The binder, a nanobody, covers a patch on an HTH cro/C1-type domain-containing protein where an exposed strand runs beside helices bearing hydrophobic and acidic side chains.

Target sequence: MIDRPAQAGRYRHHRYRLAALFHHHHHNNHRETHHMTTTETAVEAPVEVYPPTYTEGLGELVRAHRMYLGLSQRDLAARLGMDRRDYQHIETGRDKCPPGLISKLDALSDEFAEQVDKVIAEAIASGGITIAVSNSGEPQDEWDRLVAGRAAIETDAEAPITLTIVGKQTTGRFAR

Starting nanobody: EVQLVESGGGLVQAGGSLRLSCVASGIINRDSRMAWYRQPPGNERDWVATISGSMMIYADSVKGRFTVSRDNAKNTLYLQMNSLEPEDTATYYCWDSYNDIWGQGTLVTVSS

Numbering is sequential along each chain, not an antibody scheme. All structures and outcomes here are computed predictions, so experiments might show something different.

At the start, the binder's CDR2 pairs with that strand: M56 and Y58 form backbone hydrogen bonds with target A132 and T130. Binder M55 and I57 supply hydrophobic packing, while S54 and R33 meet acidic residues.

## Variant 1

Q: What is the verdict on binder mutations R30K and S54T?

A: Detrimental, by prediction. Position 30 in CDR1 has no stable target contact either way, and T54 keeps serine's hydrogen bonds to target D141 and D144. The contacts do not explain the loss, and the starting design stays.

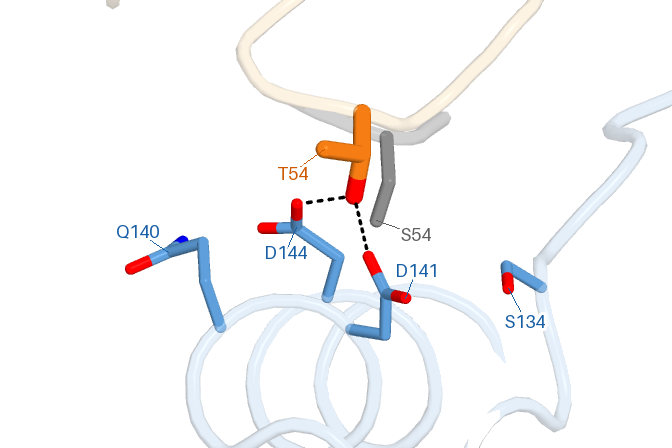
S54T near target D141 and D144, with the old side chain gray, the new one orange and target residues blue. Dashes in these pictures mark polar contacts in a single prediction; the text goes by what most predictions agree on, which may be fewer bonds.

## Variant 2

Q: Would S54E hurt the binder's grip on the target?

A: Yes, predicted binding is far weaker. Serine hydrogen-bonds to target D141 and D144, whereas glutamate leaves no reliable pose. A longer, negative side chain probably suits those aspartates poorly.

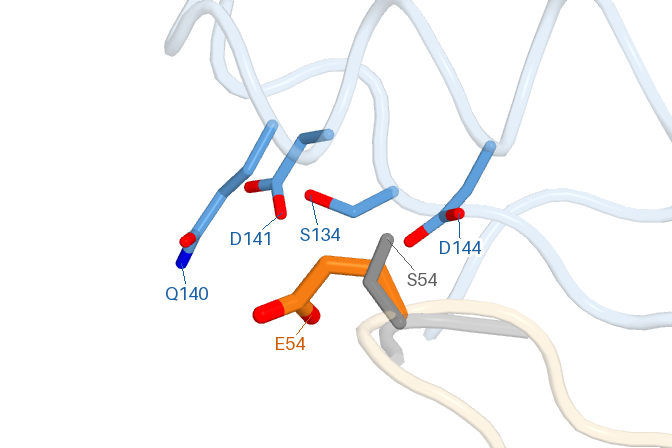
S54E laid onto the earlier pose, near target D141 and D144.

## Variant 3

Q: How would N29D, D31Y and S54T change the interaction?

A: They are expected to weaken it. Position 29 stays disengaged, Y31 rests against target Q140, which aspartate only grazed, and T54 keeps the hydrogen bonds. S54T, shared with variant 1, is a suspect, though neither variant isolates it.

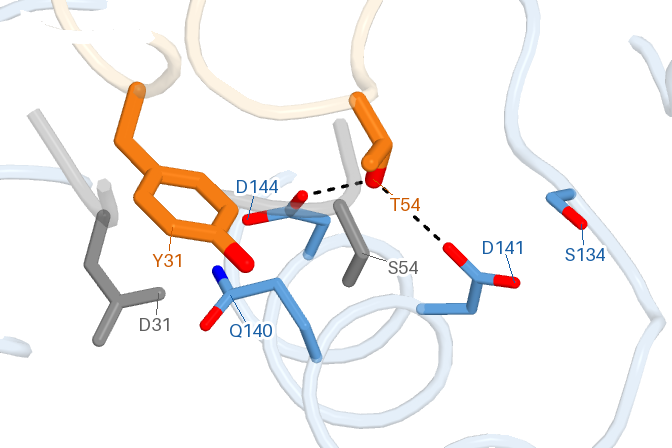
S54T and D31Y near target Q140, D141 and D144.

## Variant 4

Q: What is the verdict on R33E, S54A and M55V?

A: Highly detrimental in the model. No dependable pose remains. Originally, R33 forms a salt bridge with target E122, S54 bonds to the aspartates, and M55 nestles among target V119, I131, D144, V147 and A148. Charge reversal, hydroxyl loss and shorter reach could each contribute.

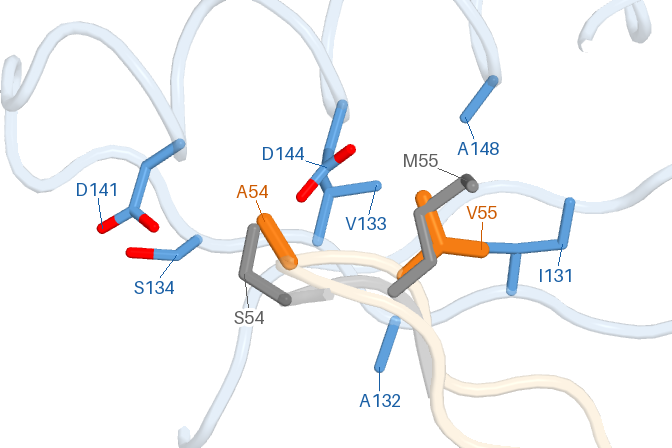
S54A and M55V laid onto the earlier pose, near target I131, D141, D144 and A148.

## Variant 5

Q: Would D31S, S52L and Y58S hurt the binder's grip?

A: Yes, modelled binding weakens. Position 31 loses its light touch on target Q140, position 52 still grazes target D144, and S58 keeps the backbone bond to target T130. These small differences identify no clear cause.

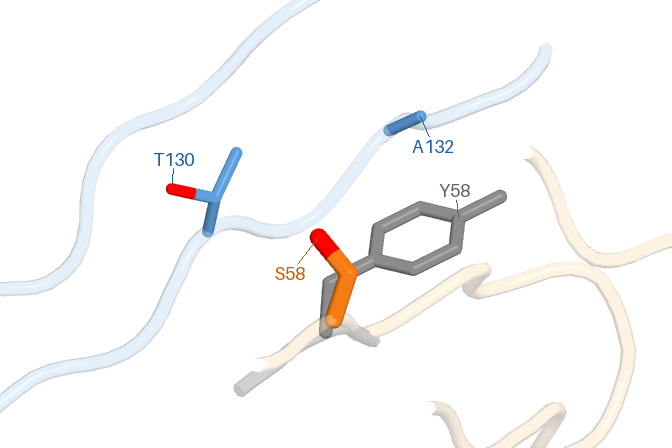
Y58S near target T130 and A132.

## Variant 6

Q: How would I57S change the interaction?

A: It is predicted to weaken it greatly. Isoleucine lies against target I129 and I131, and with serine the binder's placement becomes uncertain. A small polar side chain probably cannot cover this hydrophobic stretch of strand.

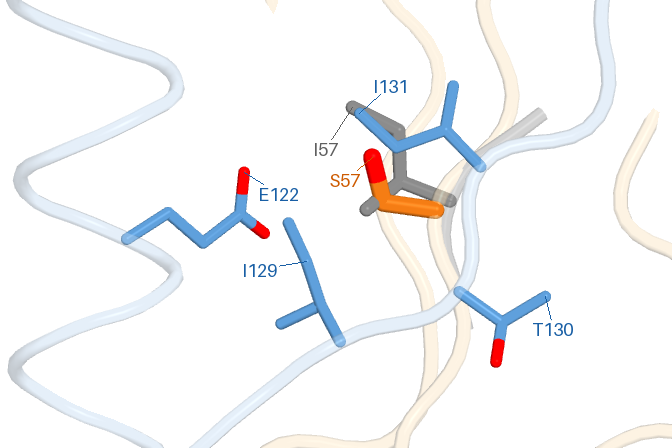
I57S near target I129 and I131.

## Variant 7

Q: What is the verdict on S54R?

A: Strongly detrimental, by prediction. Serine's hydrogen bonds to target D141 and D144 give way to an unresolved pose. Both arginine and glutamate fare badly here, suggesting that space is limited whatever the charge.

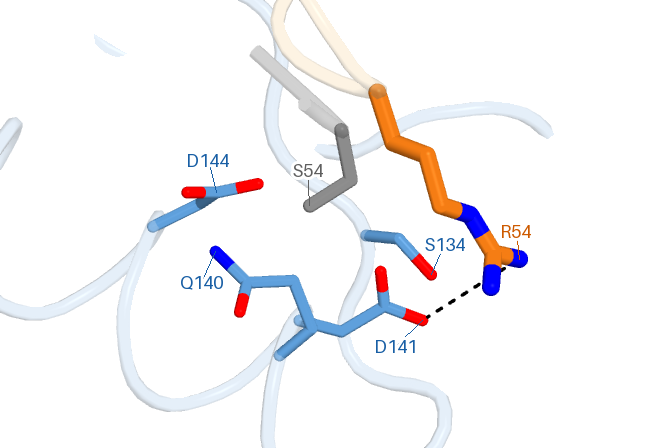
S54R near target D141 and D144.

## Variant 8

Q: Would R33Y hurt the binder's grip?

A: Yes, binding is expected to weaken. The salt bridge to target E122 disappears and the binder sits differently, with Y33 bonding to the backbone of target K96 and C97 and lying against target residues 96–99. The charge pair may help set the original orientation.

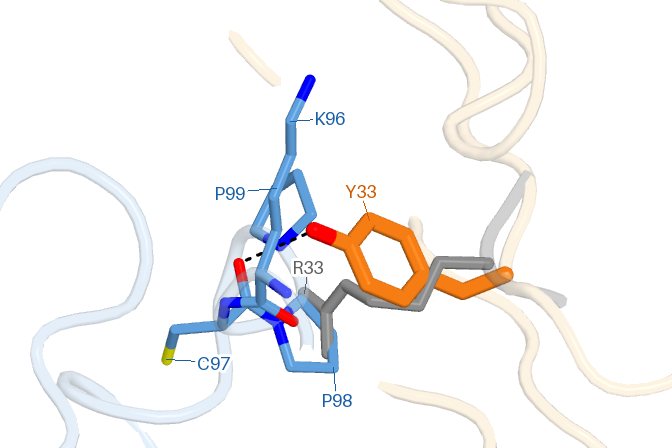
R33Y near target K96, C97, P98 and P99, with the old binder laid onto the new pose.

## Variant 9

Q: How would G53R change the interaction?

A: It would weaken it sharply, the model predicts. This CDR2 glycine just brushes target D144, and arginine yields no trustworthy pose. The loop may need glycine's small size or backbone flexibility.

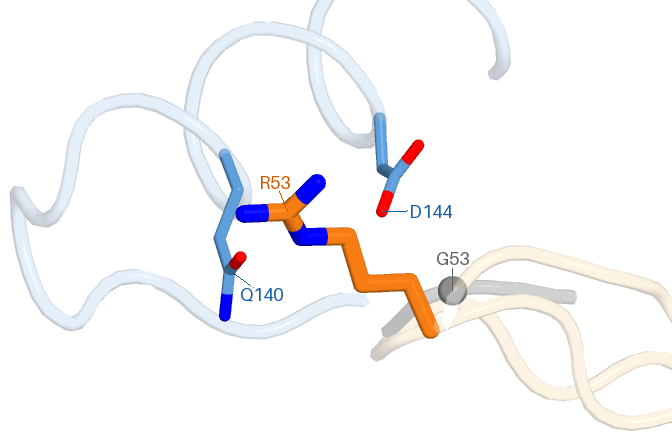
G53R laid onto the earlier pose, near target Q140 and D144.

## Variant 10

Q: What is the verdict on S32G and M56L?

A: Beneficial, by prediction, and both enter the best design so far. Position 32 remains without a stable contact. Like methionine, L56 makes a backbone bond to target A132 and packs against target A132 and V166, so the contacts leave the gain unexplained.

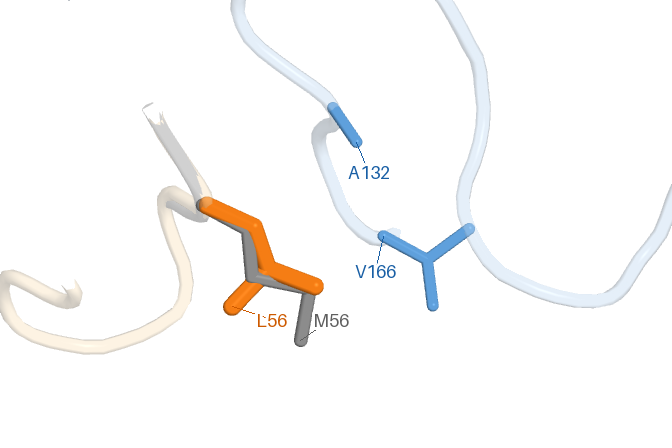
M56L near target A132 and V166.

## Variant 11

Q: Would S54N, S97D and Y98E hurt the binder's grip?

A: No, predicted binding improves, and all three carry forward. N54 still bonds to target D141 and keeps the backbone bond with target D144, though not serine's other bond to it. In CDR3, previously unengaged position 97 gains a salt bridge to target K118, while position 98 stays free.

Elsewhere, binder R33, R45 and W47 gain packing against target K118, I2 and E122 respectively, while M55 loses target V119 and L56 loses target V166. The new charge pair plausibly helps, but no mutation is isolated.

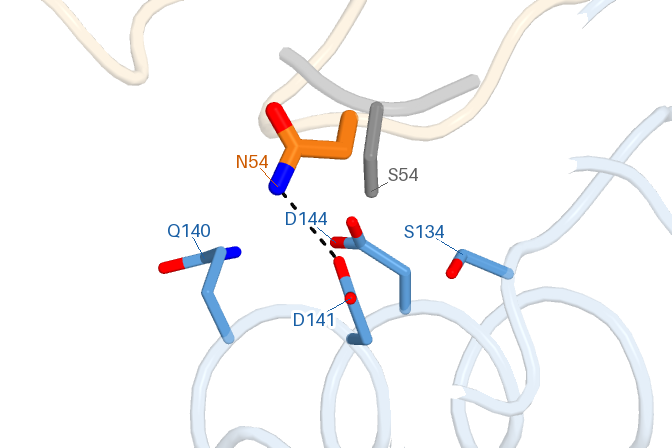
S54N near target D141 and D144.

## Variant 12

Q: How would S52A, N54D and Y58W change the interaction?

A: They are computed to weaken it greatly. The old residues contact target D144, D141 and T130, but the variant has no reliable placement. Repulsion between D54 and the target aspartates is plausible, although the other mutations may contribute.

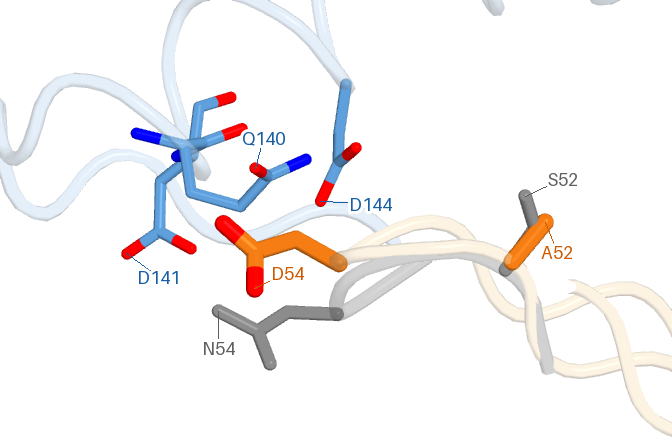
N54D and S52A laid onto the earlier pose, near target D141 and D144.

## Variant 13

Q: What is the verdict on I57H?

A: Highly detrimental in the model. Isoleucine's packing against target I129 and I131 gives way to an uncertain pose. Histidine offers more bulk than serine, so hydrophobic character and shape probably matter too.

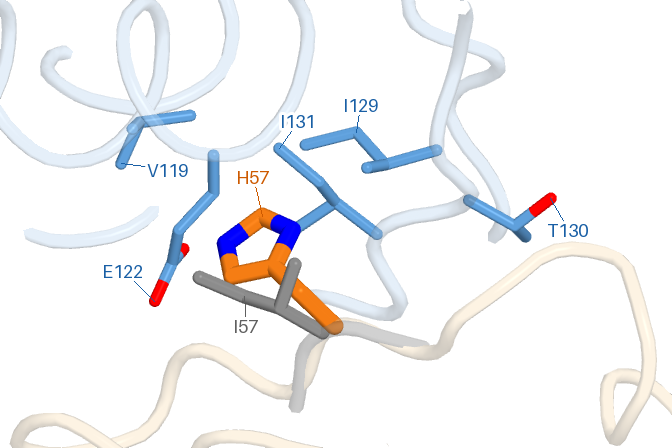
I57H laid onto the earlier pose, near target I129 and I131.

## Variant 14

Q: Would S52V hurt the binder's grip?

A: Yes, predicted binding falls steeply. Serine only skims target D144, yet valine leaves no convincing pose. That slight contact explains little; serine may instead support the shape of CDR2.

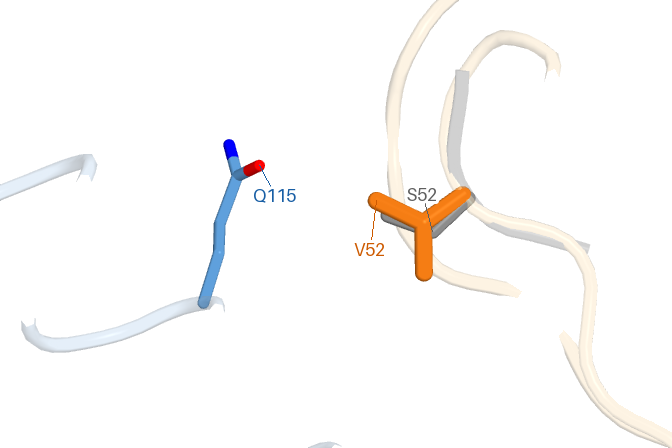
S52V laid onto the earlier pose, with target Q115.

## Variant 15

Q: How would T50S and I57A change the interaction?

A: They are expected to weaken it severely. Beforehand, T50 hydrogen-bonds to target E122 and I57 covers target I129 and I131; afterward, the pose is unresolved. Lost packing would fit the other position 57 results, but T50S may share the blame.

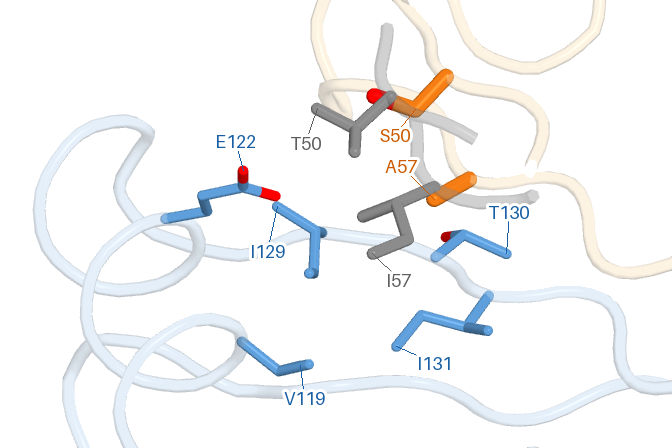
I57A and T50S near target E122, I129 and I131.

## Variant 16

Q: What is the verdict on D31Y?

A: Beneficial, by prediction, and it joins the best design so far. Aspartate hardly reaches target Q140, whereas tyrosine rests against it, probably offering its broad ring to the glutamine. The same mutation appears in losing variant 3, so companion mutations or a different background can mask a benefit.

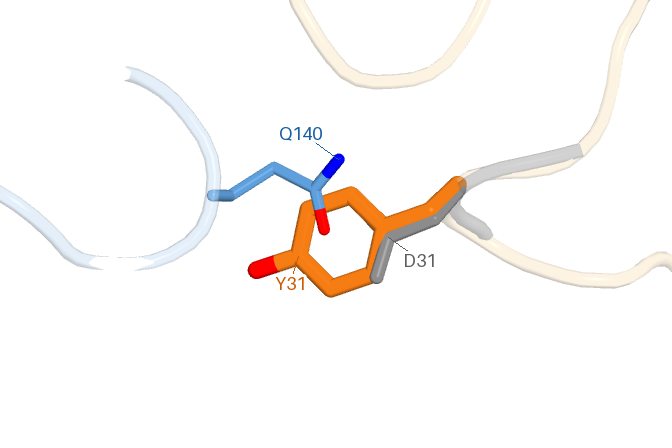
D31Y near target Q140.

## Variant 17

Q: Would Y31F, S52G and G53L hurt the binder's grip?

A: Yes, modelled binding is far weaker. Y31's packing against target Q140 and the light contacts of S52 and G53 around target D144 give way to no dependable pose. Replacing G53 echoes variant 9, though any of the three could be responsible.

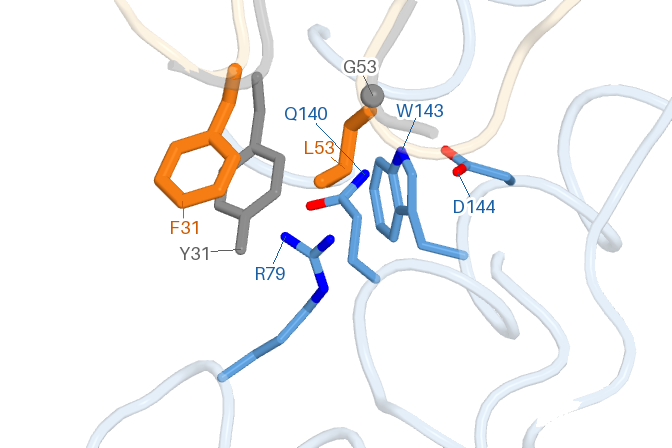
Y31F and G53L laid onto the earlier pose, near target Q140, W143 and D144.

## Variant 18

Q: How would S52R change the interaction?

A: It is predicted to weaken it greatly. Where serine grazed target D144, arginine forms a salt bridge with target E122. However, T50 loses its bond to that glutamate, and both R33's packing and D97's salt bridge with target K118 vanish. The new charge pair seems to cost more than it adds.

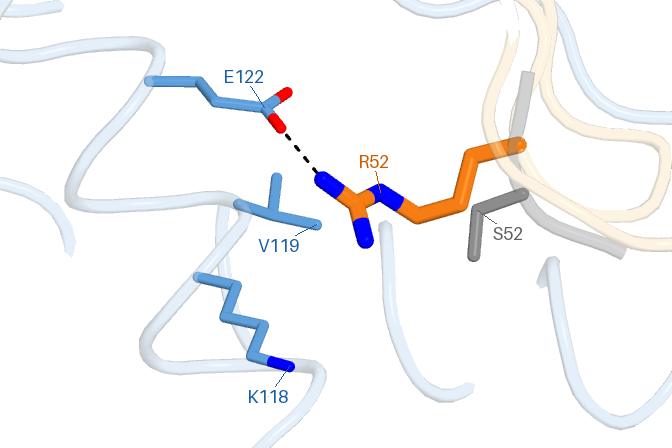
S52R near target K118, V119 and E122.

## What the predictions favor

The best design overall is variant 16, carrying D31Y, S32G, S54N, M56L, S97D and Y98E. It is predicted to bind far better than the start, with a confidently modelled interface.

Final nanobody: EVQLVESGGGLVQAGGSLRLSCVASGIINRYGRMAWYRQPPGNERDWVATISGNMLIYADSVKGRFTVSRDNAKNTLYLQMNSLEPEDTATYYCWDDENDIWGQGTLVTVSS

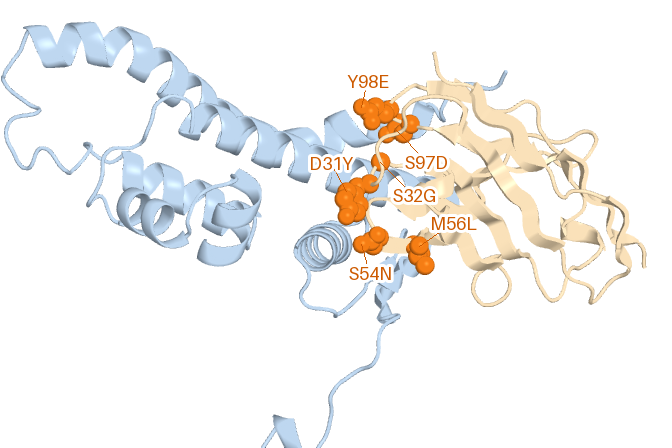
The final complex, with the target pale blue, the binder pale orange and side chains that differ from the start as orange spheres.

The predictions favor a CDR2 that pairs with target A132 and T130 through the backbone of binder positions 56 and 58. Hydrophobic M55 and I57 cover target I129, I131 and V147, with the clearest evidence for isoleucine at 57. Framework W47 and K63 add packing.

Around this core, they favor R33 and T50 facing target E122, a compact, neutral hydrogen-bonding residue at 54 (asparagine or serine) beside target D141 and D144, and tyrosine at 31 against target Q140. Aspartate at 97 complements target K118, though its benefit is seen only in combination.

They disfavor long, charged side chains at binder position 54, polar ones at 57, bulk in place of S52 or G53, and new contacts that displace the network around target K118 and E122.